A patch of protein surface that mixes oily side chains with charged ones poses a double problem: a binder must cover the former closely while repaying the latter for any water they lose. Such a patch, formed mainly by helices, was the site addressed here on the signal transduction histidine-protein kinase BarA. The binder was a nanobody. All structures and binding effects described are predictions from a model, and none is an experimental finding.

The target sequence was: MTKKRVLIIDDDARNIFALSATLRARSFECVSCLSAEEALKILSTDDAIDAILIDMMMPDIDGYEAIPMIKKIPLREQTYIVSVTAQAMMGDREKCLEAGADDYISKPVDVDKLLDSLRNI

The starting nanobody was: QVQLVESGGGLVQSGDSLRLSCTASGRTSGIIGMGWYRQAPGKRRELVADIFIGGITLYADSVKGRFTISRDNTKDTVYLQMNSLKPEDTAVYYCNALKPYTGREYWGKGTQVTVSS

Computed backbone of the complex, before any changes:
């Protein structure tokens, strides 16, 4: 039985650690990176990534720029993308979905909501 | 709102090189990527190469090592250097530009590249 592989994109190693620990405890494999640039390299070569968790606020290339770029990678147009954001103001969810995210989770990350979002990958 | 004009297409023989160029004009602020797609008769339009902000490039597997995308930062122009051309590279080549957020894309009218045996 092949574990589902999740790419975590966040410029803060503490967020990566927390998300990785949560997902590994639920039998996911985790790959992580600290930038959109690194993420594009991984996604261009690793066909086994089943879902992406992406922090929307990153330096240099943010999530609103990165998501459209990711969707340009061959065979990645339909890869499941969950946006993670520090603030759940009205309109932030809509912006994430307009950028191409399939779902949205506010920080602090609720484990049950995260697992629910990943249920069908 | 963004206009893209391609040039450099033509008829060449297998093994030859061509260089395509594409210049963006109009409301070009906010473009985060420019690149090339191609469409051969009876096939879907497919990515050939993209160059994004930060100098990040993507290539289709079928062109890696033969094609190089580059940009001229002073002219809103991207180039596709196509070396070792094959008959399979025959297609209409379209310039593409990408803006962030909604992922809005702009397309040129295309330029024909034909590679004979």
């Amino acid at each position: 039985m092949t574990k589902k592989r999740v790419l975590i994109i966040d410029d803060d190693a503490r967020n990566i650690f927390a998300l990785s620990a949560t997902l590994r405890a639920r039998s996911f494999e985790c790959v992580s990176c600290l930038s959109a640039e690194e993420a594009l390299k991984i996604l261009s070569t690793d066909d086994a990534i089943d879902a992406i968790l992406i922090d929307m606020m990153m330096p240099d290339i943010d999530g609103y720029e990165a998501i459209p770029m990711i969707k340009k990678i061959p065979l990645r147009e339909q890869t499941y993308i969950v946006s993670v954001t520090a603030q759940a103001m009205m309109g932030d969810r809509e912006k994430c979905l307009e950028a191409g995210a399939d779902d949205y989770i506010s920080k602090p990350v609720d484990v049950d909501k995260l697992l629910d979002s990943l249920r069908n990958i | 709102q963004v206009q893209l004009v391609e040039s450099g297409g033509g008829l060449v023989q297998s093994g030859d090189s061509l260089r395509l160029s594409c210049t963006a004009s109009g409301r070009t602020s906010g473009i985060i990527g420019m690149g090339w797609y191609r469409q051969a008769p009876g096939k879907r339009r497919e990515l050939v190469a993209d160059i994004f902000i930060g100098g990040i490039t993507l290539y289709a597997d079928s062109v890696k090592g033969r094609f190089t995308i580059s940009r001229d930062n002073t002219k809103d122009t991207v180039y596709l250097q196509m070396n070792s051309l094959k008959p399979e590279d025959t297609a209409v080549y379209y310039c593409n530009a990408l803006k962030p957020y909604t992922g809005r894309e702009y397309w040129g009218k295309g330029t024909q590249v034909t590679v004979s045996s």

Numbering runs sequentially along each chain and follows no antibody scheme. In the starting model, the nanobody's Tyr37, Asp50, Asn96 and Glu105 made polar contacts with target Lys72. Its Ile32, Phe52, Ile53 and Leu98 surrounded target Met69, and Tyr101 formed a backbone hydrogen bond with target Tyr64. Each design was built on the best one so far, the incumbent, and compared with it.

The first design was L58V/P100L. In the nanobody's CDR2, Leu58 had rested on target Lys72 and Ile73, while Pro100 in CDR3 had lain against Glu65. The pair was predicted to weaken binding greatly, and no reliable pose emerged. Valine may have fallen short of its partners, or leucine may have crowded Glu65.

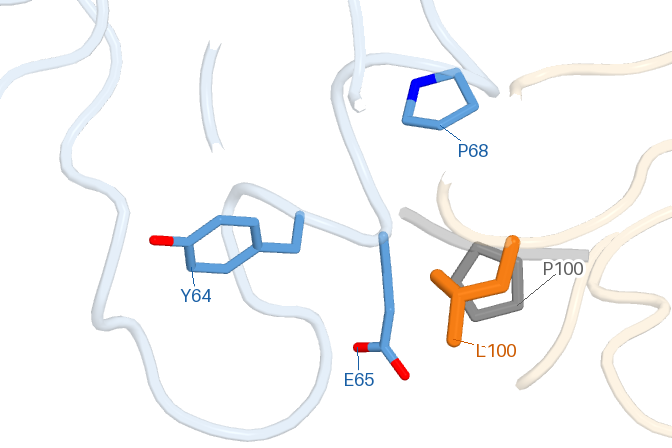
P100L beside target Tyr64, Glu65 and Pro68, with the old side chain gray, the new one orange and target residues blue. Dashes in these pictures mark polar contacts in a single prediction; some don't hold up in repeat predictions, and the text doesn't count them.

D50Y/L98R replaced CDR2's Asp50, which formed a salt bridge with target Lys72, and CDR3's Leu98, which touched Pro68, Met69 and Lys72. The modelled interface deteriorated severely, leaving the nanobody's placement uncertain. Removing a negative charge and adding a positive one beside a lysine plausibly turned attraction into repulsion.

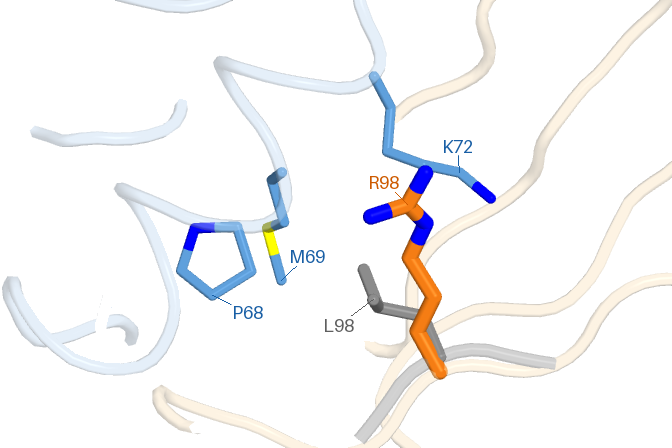
L98R laid onto the earlier design's pose, near target Pro68, Met69 and Lys72.

In I53K/L98I, the same leucine changed along with CDR2's Ile53, which had covered target Ile61 and Met69. This was expected to hurt. Lys53 gained a salt bridge to Glu65 and a hydrogen bond to the Asp60 backbone, and the nanobody's Tyr101 added a backbone bond to target Ala99. Neither new side chain reached Met69, however, and the polar gains apparently could not repay the lost nonpolar contact.

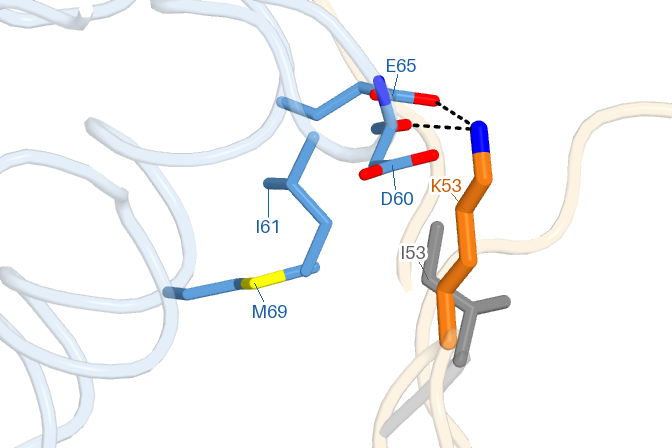
I53K among target Asp60, Ile61, Glu65 and Met69.

I32H/P100M altered Ile32 in CDR1, which lay across target Glu65 and Met69, and the proline that also touched Glu65. Predicted binding fell steeply, with no dependable pose. A polar ring may have suited the methionine poorly, or the long side chain at position 100 may have lacked room.

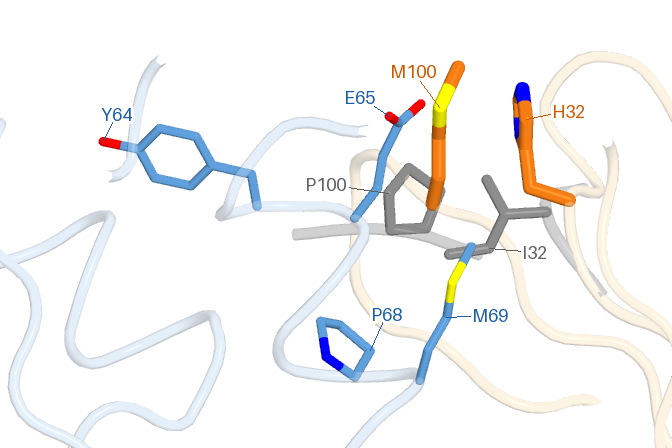
P100M and I32H laid onto the earlier design's pose, near target Tyr64, Glu65, Pro68 and Met69.

F52L/E105P involved two neighbours of target Lys72: Phe52 in CDR2, which also covered Met69, and the salt-bridging Glu105 in CDR3. The combination was expected to hurt badly, and the model could not settle on a complex. It gave up an aromatic face and a charge together, while proline may also have strained the loop.

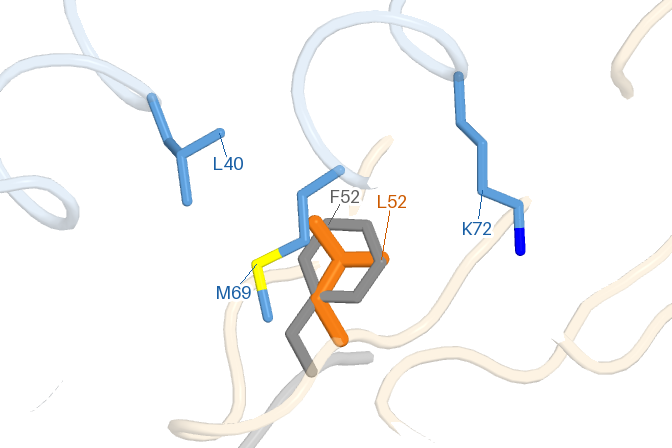
F52L beside target Leu40, Met69 and Lys72.

K99R/P100A changed adjacent CDR3 residues, of which Lys99 had grazed target Pro68 and Pro100 had rested on Glu65. The modelled interface improved, and this design became the incumbent. Arg99 made no lasting contact and Ala100 only brushed Tyr64 and Glu65, but further along the loop Tyr101 gained a hydrogen bond to target Asp62 and Thr102 met target Glu98. Releasing the proline's constraint may have let the loop settle, although neither change was tested alone.

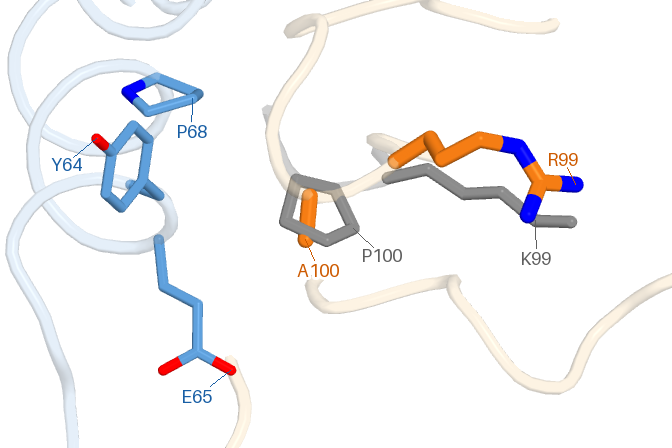
P100A and K99R near target Tyr64, Glu65 and Pro68.

A100I/Y101F replaced that lightly engaged alanine and Tyr101, which now bonded to target Asp62, lay against Tyr64 and paired its backbone with Tyr64 and Ala99. Binding was predicted to weaken sharply, and no credible pose remained. Phenylalanine lacked the tyrosine's hydroxyl, but isoleucine was also suspect, since every bulky replacement at position 100 had accompanied a large loss.

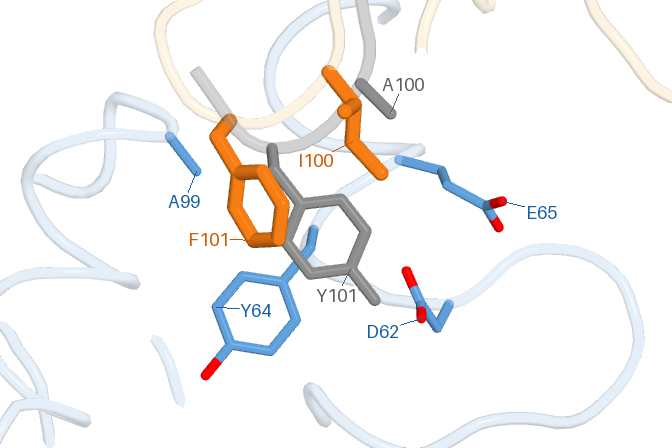
Y101F and A100I near target Asp62, Tyr64, Glu65 and Ala99.

With L98V/T102F, CDR3 exchanged the leucine lying on target Pro68, Met69 and Lys72 and the threonine touching Glu98. A severe deterioration followed in the modelled interface, whose geometry became uncertain. Valine probably reached too little of the helix, and a phenyl ring may have been awkward beside the glutamate.

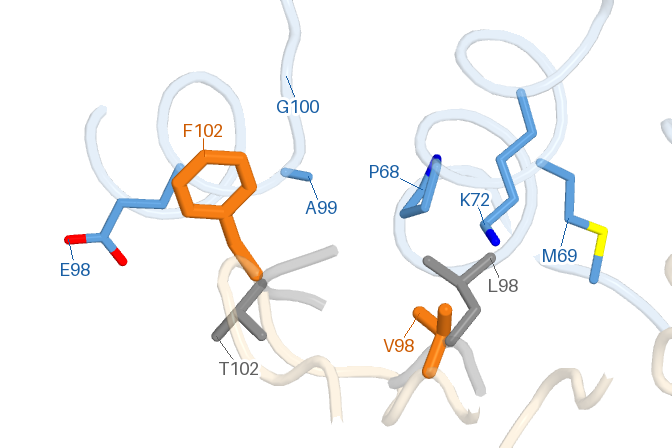
L98V and T102F near target Pro68, Met69, Lys72 and Glu98.

T28L/G54R changed Thr28 in CDR1 and Gly54 in CDR2, neither of which had steadily touched the target. The pair was predicted to strengthen binding and was carried into the incumbent. Arg54 lay against target Asp60 and Ile61 and donated a hydrogen bond to the Asp60 backbone, while Leu28 stayed out of contact. The wider footprint offered one explanation, though an indirect effect of the leucine could not be excluded.

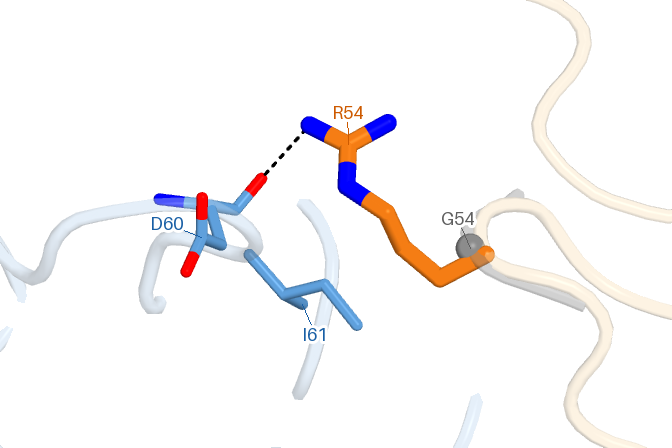
G54R beside target Asp60 and Ile61.

R54G/Y101H withdrew that arginine from Asp60 and Ile61 and replaced the tyrosine that engaged target Asp62, Tyr64 and Ala99. This was expected to help, and the design took over as incumbent, retaining Leu28, Arg99 and Ala100. Gly54 made no steady contact. His101 lost the Asp62 bond but kept both backbone bonds and the packing on Tyr64. The contacts did not explain the gain, but they suggested that the arginine and the tyrosine hydroxyl were dispensable.

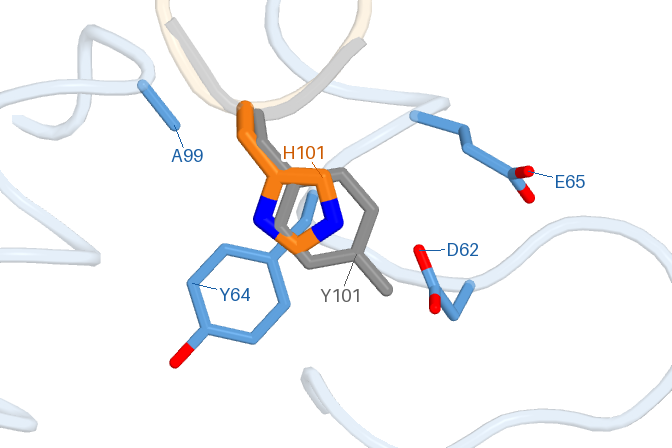
Y101H among target Asp62, Tyr64, Glu65 and Ala99.

D50A/G103F altered the aspartate paired with target Lys72 and a CDR3 glycine that skimmed Pro68. The predicted weakening was large. Phe103 reached Pro68 and Lys71, and the nanobody's Tyr37 hydrogen-bonded to Lys72, but the position 50 salt bridge vanished, Leu98 left Met69 and Thr102 left target Glu98. The new ring may have displaced CDR3, compounding the lost charge.

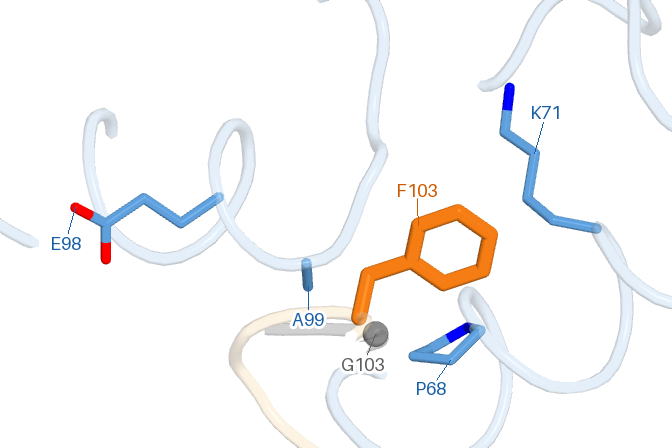
G103F near target Pro68, Lys71, Glu98 and Ala99.

In I53G/T102S, the outgoing isoleucine had spanned target Ile61, Glu65 and Met69, and the threonine had touched Glu98. The modelled interface deteriorated drastically, and no pose could be trusted. Both changes removed carbon from contacts, with glycine probably leaving the larger gap.

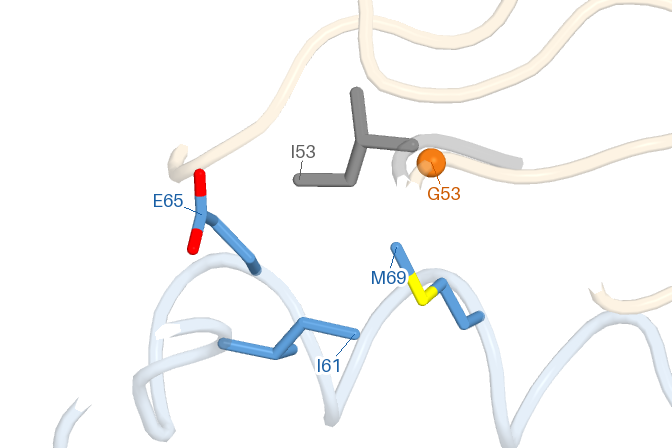
I53G beside target Ile61, Glu65 and Met69.

I32L/F52H changed two residues on target Met69, the first also touching Glu65 and the second Lys72. It was expected to hurt considerably, and the nanobody found no assured position. Leucine preserved size and histidine preserved a ring, so branching or nonpolar character may have mattered more here.

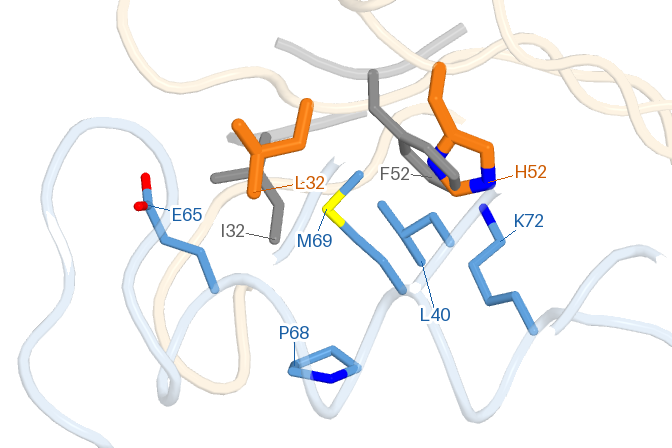
I32L and F52H near target Glu65, Met69 and Lys72.

L98V/G103F combined two earlier changes, at the leucine covering target Pro68, Met69 and Lys72 and the glycine just touching Pro68. Much weaker binding was predicted, without a convincing pose. A shortened contact and a crowded loop were both plausible causes, as each change had already figured in a large loss.

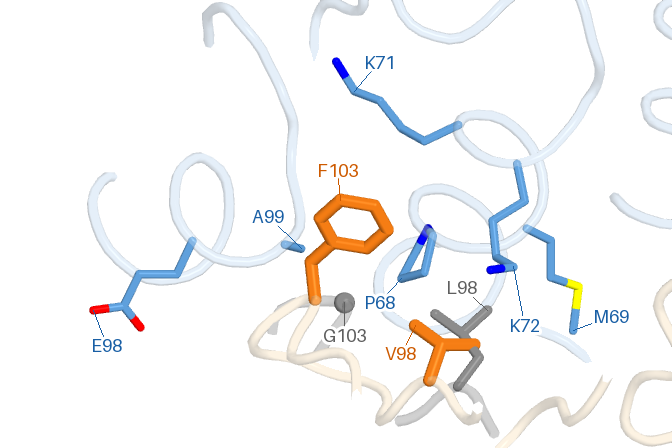
L98V and G103F near target Pro68, Met69, Lys71 and Lys72.

I32Y/I53T replaced both isoleucines that shared target Glu65 and Met69, with Ile53 also reaching Ile61. The modelled interface deteriorated markedly and lost its defined arrangement. One side chain grew, the other shrank and both gained a hydroxyl, which probably spoiled a close nonpolar fit.

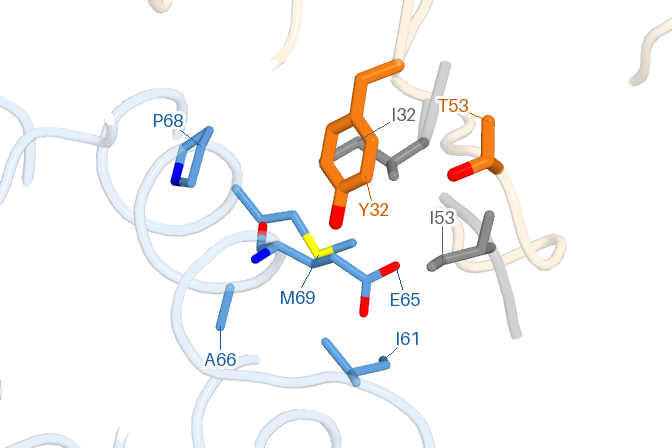
I32Y and I53T near target Ile61, Glu65 and Met69.

F52H/E105R returned to the phenylalanine on target Met69 and Lys72 and the glutamate paired with that lysine. The changes were expected to hurt greatly, and no firm pose was obtained. Charge reversal likely repelled Lys72, while histidine offered a smaller, more polar cover.

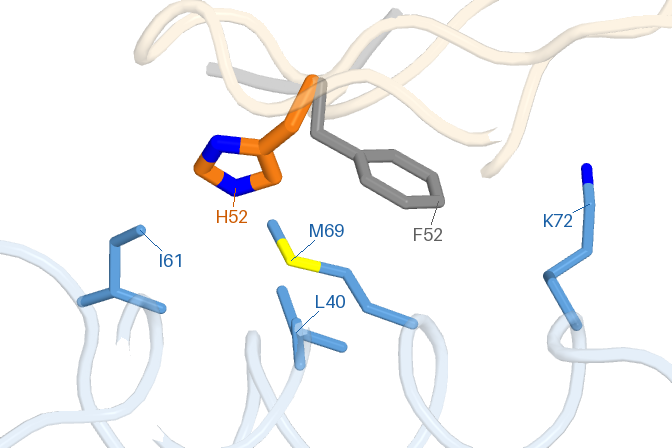
F52H laid onto the earlier design's pose, near target Leu40, Ile61, Met69 and Lys72.

D50G/I53L exchanged the aspartate bridging to target Lys72 and the isoleucine on Ile61, Glu65 and Met69. Binding was predicted to weaken substantially, and the pose was again unresolved. The missing carboxylate might have sufficed, so leucine's own suitability remained open.

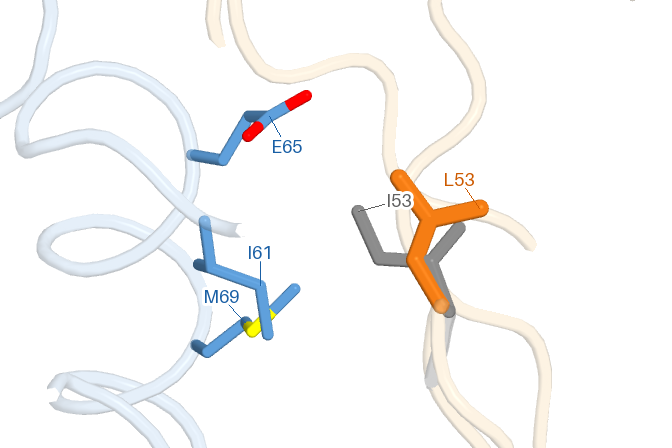
I53L laid onto the earlier design's pose, near target Ile61, Glu65 and Met69.

N96E/T102N changed CDR3's Asn96, hydrogen-bonded to target Lys72, and the threonine on Glu98. The modelled interface deteriorated. Asn102 kept its contact, Glu96 formed a salt bridge with Lys72 and Tyr37 hydrogen-bonded to it, but Asp50 lost its own bridge. The added carboxylate seemed to compete for a lysine that was already well supplied.

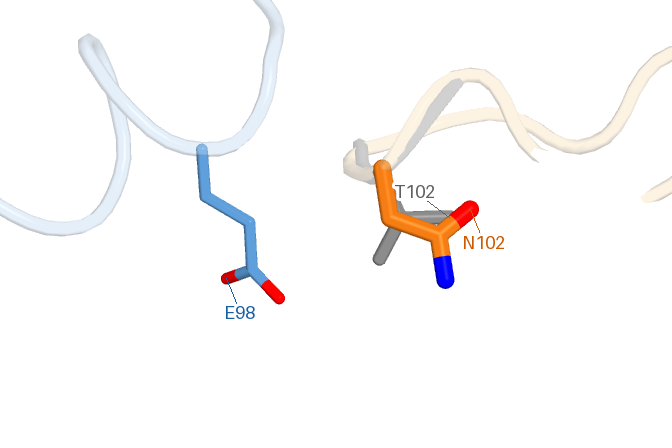
T102N beside target Glu98.

The best design overall was therefore the incumbent carrying T28L/K99R/P100A/Y101H. It had a confidently modelled interface and was predicted to bind far more strongly than the start.

Its sequence was: QVQLVESGGGLVQSGDSLRLSCTASGRLSGIIGMGWYRQAPGKRRELVADIFIGGITLYADSVKGRFTISRDNTKDTVYLQMNSLKPEDTAVYYCNALRAHTGREYWGKGTQVTVSS

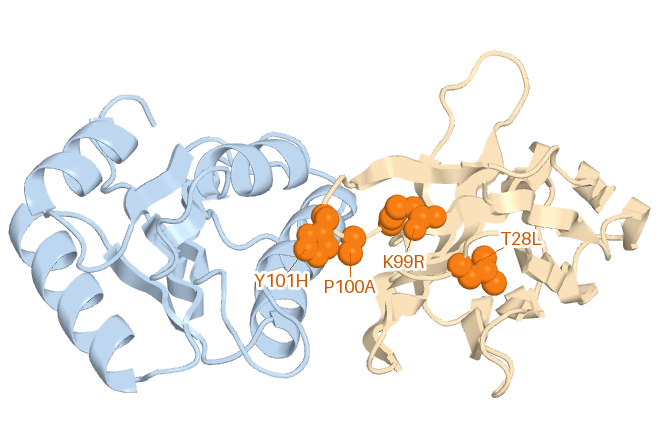
The final complex, with the target pale blue, the binder pale orange and side chains differing from the start shown as orange spheres.

The predictions favored a binder that preserved two central arrangements, although paired changes left individual preferences inferred. Target Lys72 was best served by carboxylates at nanobody positions 50 and 105, a neutral amide at 96 and Tyr37 alongside. Target Met69 and its neighbours were best covered by the nonpolar shapes of Ile32, Phe52, Ile53 and Leu98. Around these, the nanobody's Leu47, Ile56 and Leu58 supplied hydrophobic contacts that were largely untested.

In CDR3, the models favored a small residue at 100, histidine at 101 with its backbone bonded to target Tyr64 and Ala99, threonine at 102 and glycine at 103. They disfavored bulk at 100 or 103, shorter or polar side chains around Met69, and removing, reversing or adding to the negative charges around Lys72.